# Mutating an antibody against a flagellar associated protein

A phenylalanine juts from a helix of our target, a flagellar associated protein from Chlamydomonadales. It belongs to a mostly helical site that mixes hydrophobic, polar and charged side chains, and our binder is an antibody Fv modelled against it. Every structure and outcome here comes from computation, and none from measurement.

Target: MHIPADSFSGASPERKAAVALRSLFTFVAARVVLEQLQGPGGPETTYNQQAYLDLMDFLGTPMKGDGGDEWMAAVMRKNHALALRLMEVREAYLDEFEWGKTMEMASRETREANTRLMRAAAMASLQASLTEPVGGGAGAGCMSMEDLDGPGKGAA

Starting antibody: VH: QVQLVQSGAEVKKPGASVKVSCKASGYTFTSHFINWMRQAPGQGLEWMGWILTNFGLTTYADKFQGRVTFTLDTSISTAYMELSRLRSDDTAVYYCARTAKLKGRLVIAYWGQGTLVTVSS VL: DVVMTQSPLSLPVTLGQPASISCRSSQSFLLPPENIQLHWYLQKPGQSPQLLIYLVSNRFSGVPDRFSGSGSGTDFTLKISRVEAEDVGVYYCMQQLKPPYTFGQGTKLEIK

In silico complex, binder last:
Amino acid sequence: MHIPADSFSGASPERKAAVALRSLFTFVAARVVLEQLQGPGGPETTYNQQAYLDLMDFLGTPMKGDGGDEWMAAVMRKNHALALRLMEVREAYLDEFEWGKTMEMASRETREANTRLMRAAAMASLQASLTEPVGGGAGAGCMSMEDLDGPGKGAA
Amino acid sequence: QVQLVQSGAEVKKPGASVKVSCKASGYTFTSHFINWMRQAPGQGLEWMGWILTNFGLTTYADKFQGRVTFTLDTSISTAYMELSRLRSDDTAVYYCARTAKLKGRLVIAYWGQGTLVTVSS
Amino acid sequence: DVVMTQSPLSLPVTLGQPASISCRSSQSFLLPPENIQLHWYLQKPGQSPQLLIYLVSNRFSGVPDRFSGSGSGTDFTLKISRVEAEDVGVYYCMQQLKPPYTFGQGTKLEIK
């Protein structure tokens, strides 16, 4: 099975997924370093105080869809040592990441979510056909792409 | 114009949980810190932690770790603070507050109106 | 935890006279003054806190110029050059450098 290249803004599905994972790893690194800076003894040096403030400031800025690279470059320009630490932790997390577990969970949960959504749409179609005049009942049980792609009418 | 509107007062029994909402308007809800503070009657202010509205990253003050949970509903620009296993000394006004970027730094600047939570037998 | 200690805790002031509130931190702020995360808030009766002074000495939008802040290291001061009736309330200093973020005990300003 193949997916047209234009479906993902000119990038393969694997490249889009890899960029998303890189953004995750960048965020994990930020979380780990932030915890280290907040713990006992963390802000006892000028470096640690400055690093905490700088990291908090950059956490208040969005990461772009480039795996956090521009974000990291901005950190580097402001605080070289902080950026080096973040990159070190980001790389170290690659070795600790549970790739196999993540793949299994993503596969299983996608199938479970699809089942749940199809059941909800089927129930909505069945209920609609039970409350509407003749003509609509023959189509009950079919889900529209709008039901699959958007929030249901009950989004509140 | 930044505005934070909190849910109404609550009365709870010891051992229960409370969930306070904080609805934001006048700015984009993502990529900001929402801080939670409380103030017991006649007492000073106490910081409980923050949530970053992007990805829901949280930090909790150690005193509340394990009893407090911050969550978000970005579809309605609302942050929540849930405090479980309530005790009488949890009686306080609970505040949400958003940071603003002032002179290049994030400063806790805009406060909600507060939510009184009373815990009594 | 960084302990913020305010003095005085109660401050009765004659209308039109100056007022001064001291805030001392249990740990020294090591950064240059322009980066010291020390802020002052006013809580008027029945209201939520409002930011007055941020980063030691900068007035927040809408704050009258009779309010000023100063300090470094462990010692910080908020001054009101001429107290007005609308200045009544509780003043808090707060450090936003090291979690948990901590407030002073509050200084209740009242008109004599």

Residues are numbered sequentially along each chain, without an antibody numbering scheme. Each mutant is made from and compared with the baseline, the best design so far.

## 1. Heavy-chain F55R

Heavy-chain Phe55, in CDR-H2, rests against target Phe27. The way I see it, F55R is a large loss for predicted binding.

The mutant has no reliable bound pose. Arginine probably suits the site poorly because it puts a flexible, charged group where two aromatic rings met.

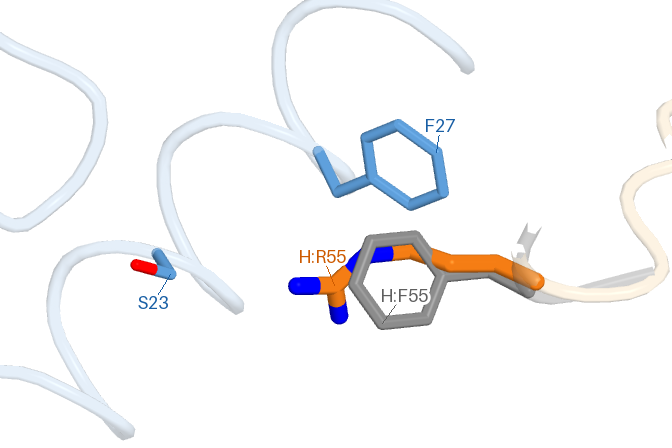
Heavy-chain F55R is overlaid on the baseline pose near target Ser23 and Phe27, with the old side chain gray, the new one orange and target residues blue. The close-ups each come from a single predicted structure, whose polar contacts are dashed; only those that persist from model to model count as bonds in the text.

## 2. Heavy-chain F55L

Leucine now replaces the same ring, keeping a hydrophobic group opposite target Phe27. Evaluated computationally, F55L hurts binding badly.

Again the antibody cannot be placed with confidence. Hydrophobicity alone seems insufficient, and the size and flat face of phenylalanine may matter. Phe55 stays.

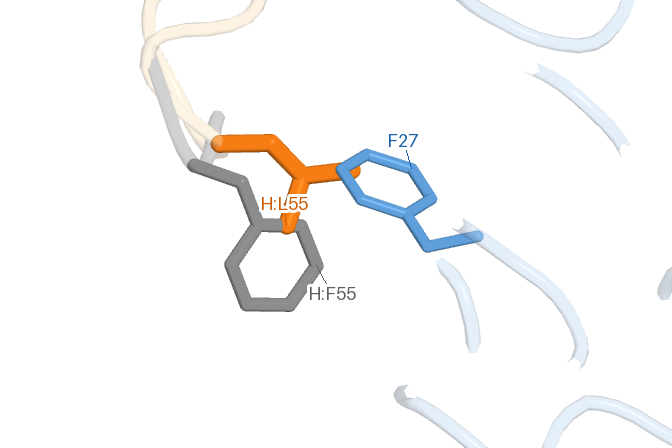
Heavy-chain F55L is overlaid on the baseline pose beside target Phe27.

## 3. Light-chain Y101T

Light-chain Tyr101, in CDR-L3, hydrogen-bonds to target Tyr52. Introducing Y101T keeps the predicted affinity about the same.

Threonine makes no consistent target contact, and light-chain Asn35 replaces light-chain Leu31 against target Leu53. The lost hydrogen bond apparently contributes little, or the rearrangement compensates. A tie leaves the baseline unchanged.

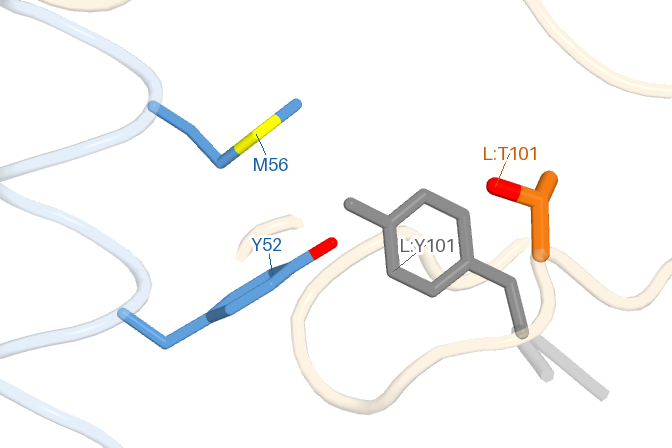
Light-chain Y101T is shown with target Tyr52 and Met56.

## 4. Light-chain Y101V

Valine at this position offers no hydroxyl to bond with target Tyr52. The Y101V form is predicted to grip the target about as tightly as the baseline.

Valine also finds no steady partner. The same exchange occurs at target Leu53, and light-chain Lys98 leaves target Pro43. Tyr101 is retained, although both mutants suggest it is dispensable.

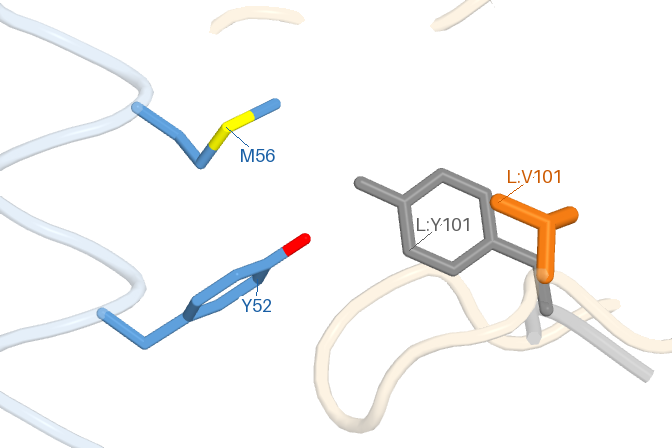
Light-chain Y101V is shown with target Tyr52 and Met56.

## 5. Heavy-chain F55N/T58L and light-chain N35D

Heavy-chain Phe55 meets target Phe27, the heavy-chain Thr58 backbone bonds to target Arg31, and light-chain Asn35 grazes target Gln50 and Leu53. After these mutations, the modelled interface is plausibly far less stable.

No trustworthy pose emerges, and the baseline stands. Losing Phe55 could suffice, given the first two mutants, but the three effects cannot be separated.

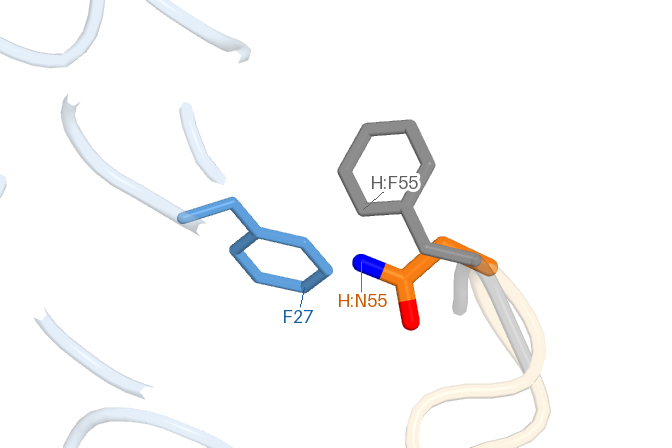
Heavy-chain F55N is overlaid on the baseline pose beside target Phe27.

## 6. Heavy-chain S31L and light-chain L31F/L97Y

Heavy-chain Ser31, in CDR-H1, brushes the target from Gly60 to Pro62. Light-chain Leu31 and Leu97 both lie against target Gln49 and Leu53, with Leu31 also reaching Gln50. I read this combination as a large predicted loss for binding.

The model finds no convincing complex, so the set is dropped. All three side chains grow, making crowding possible, but none can be blamed individually.

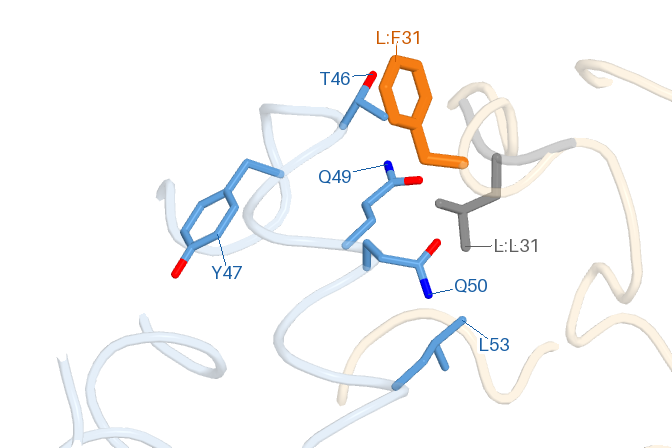
Light-chain L31F is overlaid on the baseline pose near target Thr46, Tyr47, Gln49, Gln50 and Leu53.

## 7. Heavy-chain T58A

Heavy-chain Thr58, in CDR-H2, hydrogen-bonds through its backbone to target Arg31. When evaluated, T58A neither helps nor hurts predicted binding.

Alanine keeps that bond, which likely explains the tolerance, although light-chain Lys98 loses target Pro43. The baseline keeps threonine.

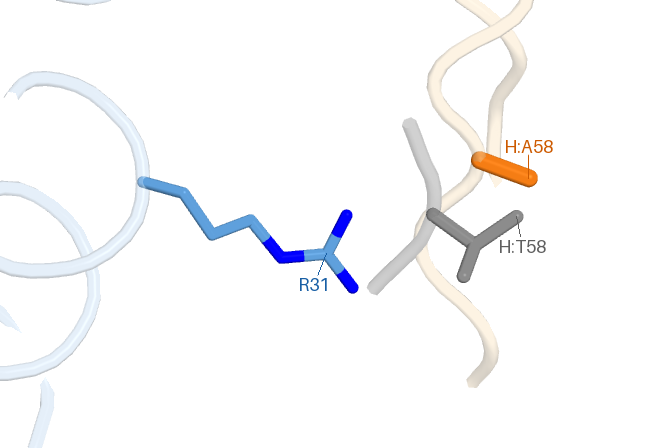
Heavy-chain T58A is shown with target Arg31.

## 8. Light-chain L97I

Light-chain Leu97, in CDR-L3, contacts target Gln49 and Leu53. Introducing L97I leaves the expected affinity essentially unchanged.

Of those two, isoleucine holds only Gln49. Light-chain Leu30 loses its packing against target Thr45, Thr46 and Gln49, while light-chain Asn35 gains a hydrogen bond to target Gln50. These shifts may offset one another, and Leu97 stays.

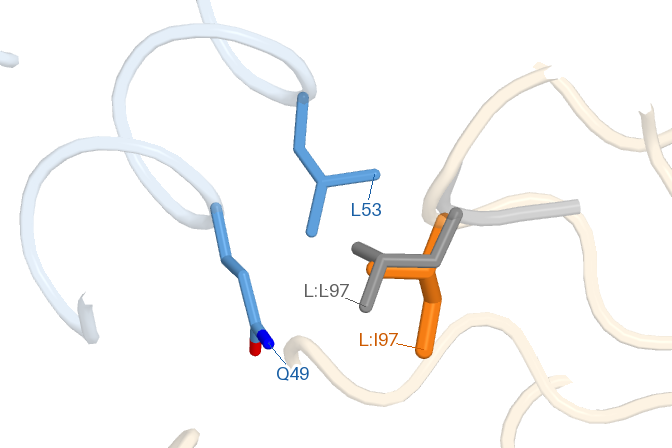
Light-chain L97I is shown with target Gln49 and Leu53.

## 9. Heavy-chain S31H/L57E/R105Y

In the heavy chain, Ser31 skims target Gly60 to Pro62, and Leu57 rests on target Arg31 and Leu59. Arg105, in CDR-H3, forms salt bridges with target Asp54 and Asp57. This form is predicted to grip the target far less tightly.

Its pose is too uncertain to interpret. Removing a positive charge near two aspartates and making a hydrophobic contact acidic could both be costly. None of the mutations is kept.

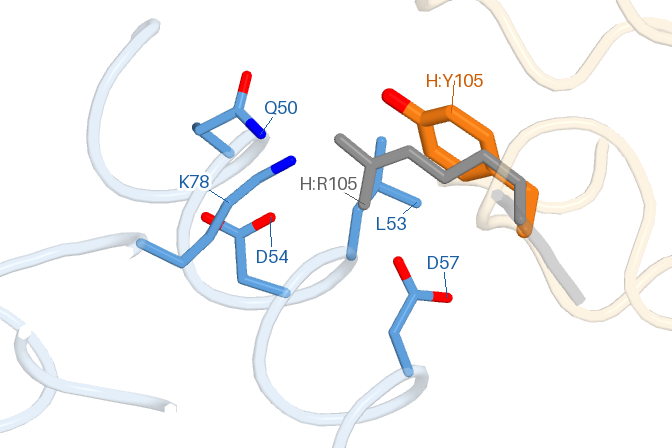
Heavy-chain R105Y is overlaid on the baseline pose near target Gln50, Leu53, Asp54, Asp57 and Lys78.

## 10. Heavy-chain R105Y

Now heavy-chain Arg105 changes alone. Besides forming its salt bridges, it leans on target Leu53 and sits near the like charge of target Lys78. After R105Y, the computed interface is plausibly much less stable.

This mutation alone leaves no dependable pose. Pairing with the aspartates probably outweighs any repulsion from Lys78, and neutral tyrosine cannot supply it. Arg105 stays.

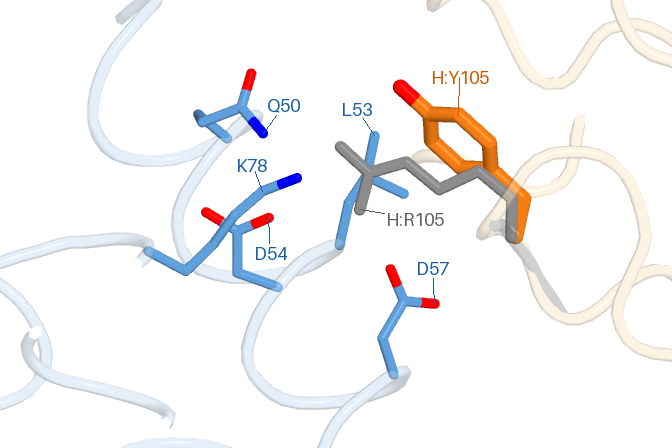
Heavy-chain R105Y alone is overlaid on the baseline pose near target Gln50, Leu53, Asp54, Asp57 and Lys78.

## 11. Heavy-chain S31G/L106N and light-chain L97N

Heavy-chain Leu106, in CDR-H3, lies against target Asp57 and makes a backbone hydrogen bond to it. Heavy-chain Ser31 grazes target Gly60 to Pro62, and light-chain Leu97 meets target Gln49 and Leu53. As I see it, this trio is a predicted gain for binding, and it becomes the baseline.

Heavy-chain Asn106 hydrogen-bonds to the target Met56 backbone, and heavy-chain Lys101 to that of Asp57. The new glycine and light-chain Asn97 scarcely reach the target. Light-chain Leu30 loses target Thr45 and Thr46, and light-chain Lys98 loses Pro43. The new polar bonds may explain the gain, but this mutant isolates no single mutation.

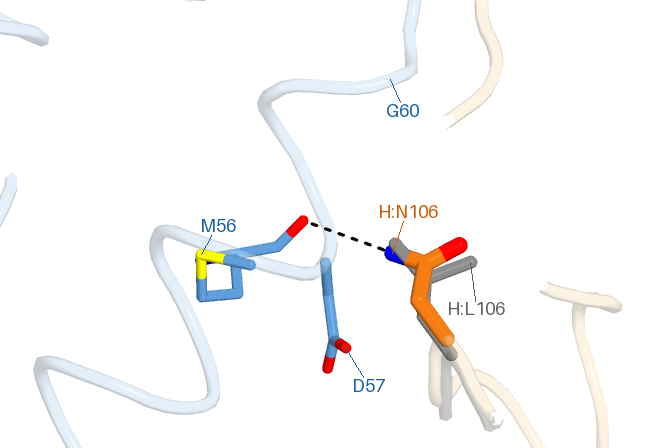
Heavy-chain L106N is shown with target Met56, Asp57 and Gly60.

## 12. Heavy-chain G31S

Heavy-chain Gly31, which just brushes target Gly60, returns to serine. In the computed evaluation, G31S neither helps nor hurts binding.

Serine makes only glancing contact with target Gly60, Thr61 and Pro62, so this position is unlikely to explain the previous gain. Gly31 carries forward.

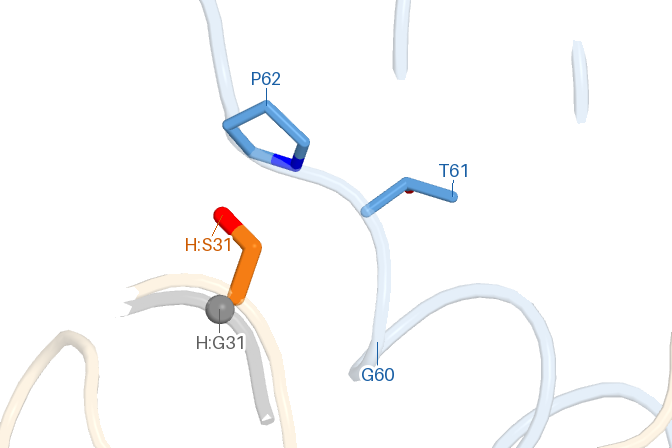
Heavy-chain G31S is shown with target Gly60, Thr61 and Pro62.

## 13. Light-chain N97L

Light-chain Asn97 lightly touches target Tyr52 and Leu53. Introducing N97L raises the predicted affinity and sets a new baseline.

Leucine packs against target Gln49, light-chain Leu30 regains target Thr45 and Thr46, and light-chain Ser28 adds a backbone hydrogen bond to Gln49. Since isoleucine was also tolerated, an aliphatic side chain seems to fit better than asparagine. By elimination, heavy-chain L106N probably drove the gain in mutant 11.

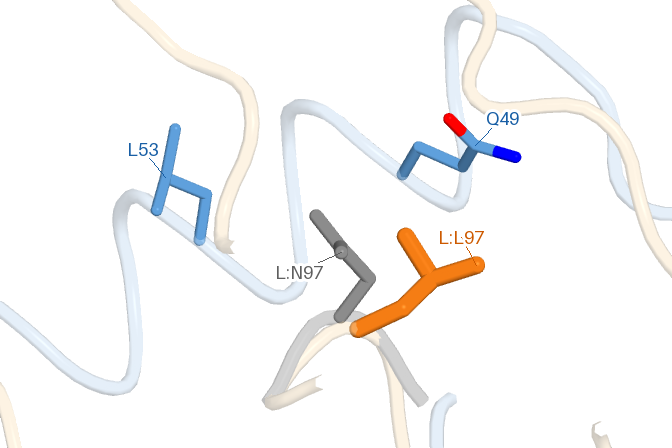
Light-chain N97L is shown with target Gln49 and Leu53.

## 14. Heavy-chain N106T

Heavy-chain Asn106 hydrogen-bonds to the backbone of target Met56. The N106T form is predicted to grip the target more tightly, and it becomes the baseline.

Threonine bonds to target Asp57 through both backbone and side chain, and heavy-chain Lys101 now also packs against that aspartate. A short hydroxyl-bearing side chain likely suits the carboxylate better than either asparagine or nonpolar leucine.

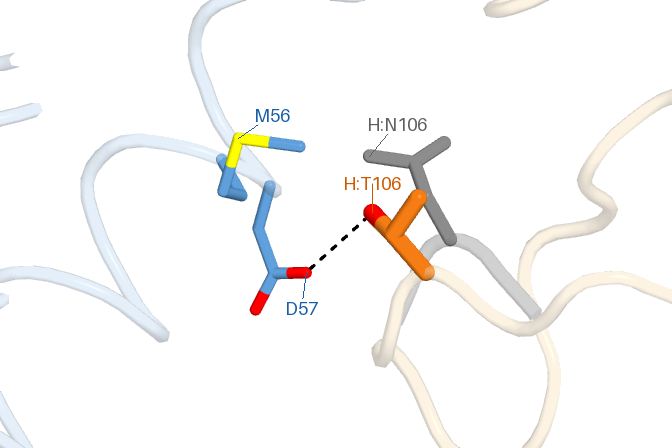
Heavy-chain N106T is shown with target Met56 and Asp57.

## What this target wants

Mutant 14 is the best overall. It differs from the start only by heavy-chain S31G/L106T and is predicted to bind far better, with moderate confidence in the modelled interface.

Final antibody: VH: QVQLVQSGAEVKKPGASVKVSCKASGYTFTGHFINWMRQAPGQGLEWMGWILTNFGLTTYADKFQGRVTFTLDTSISTAYMELSRLRSDDTAVYYCARTAKLKGRTVIAYWGQGTLVTVSS VL: DVVMTQSPLSLPVTLGQPASISCRSSQSFLLPPENIQLHWYLQKPGQSPQLLIYLVSNRFSGVPDRFSGSGSGTDFTLKISRVEAEDVGVYYCMQQLKPPYTFGQGTKLEIK

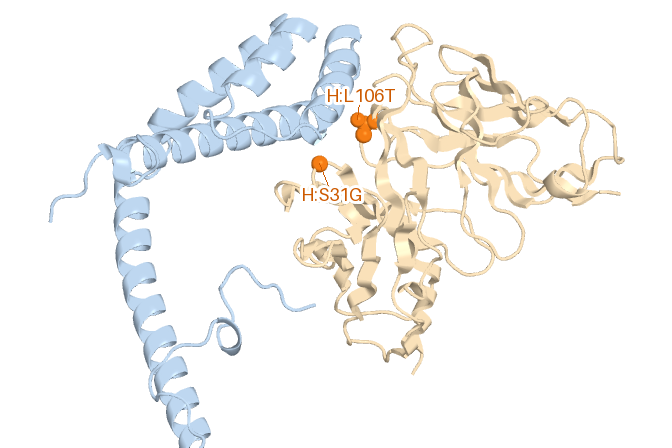
The final complex shows the target in pale blue and the antibody in pale orange, with orange spheres marking heavy-chain S31G/L106T.

The predictions favor an aromatic ring at heavy-chain 55 against target Phe27, arginine at heavy-chain 105 beside target Asp54 and Asp57, and a small hydrogen-bond donor at heavy-chain 106 for Asp57. They also favor an aliphatic residue at light-chain 97 against target Gln49. Heavy-chain Phe33, Trp50 and Leu52 cover target Leu34, Met56 and Leu59, though their importance is untested.

Heavy-chain 31 and 58 and light-chain 101 tolerate the small side chains tried. The predictions argue against replacing heavy-chain Phe55 with a nonaromatic residue or removing the charge of heavy-chain Arg105, and more tentatively against enlarging several contact residues at once.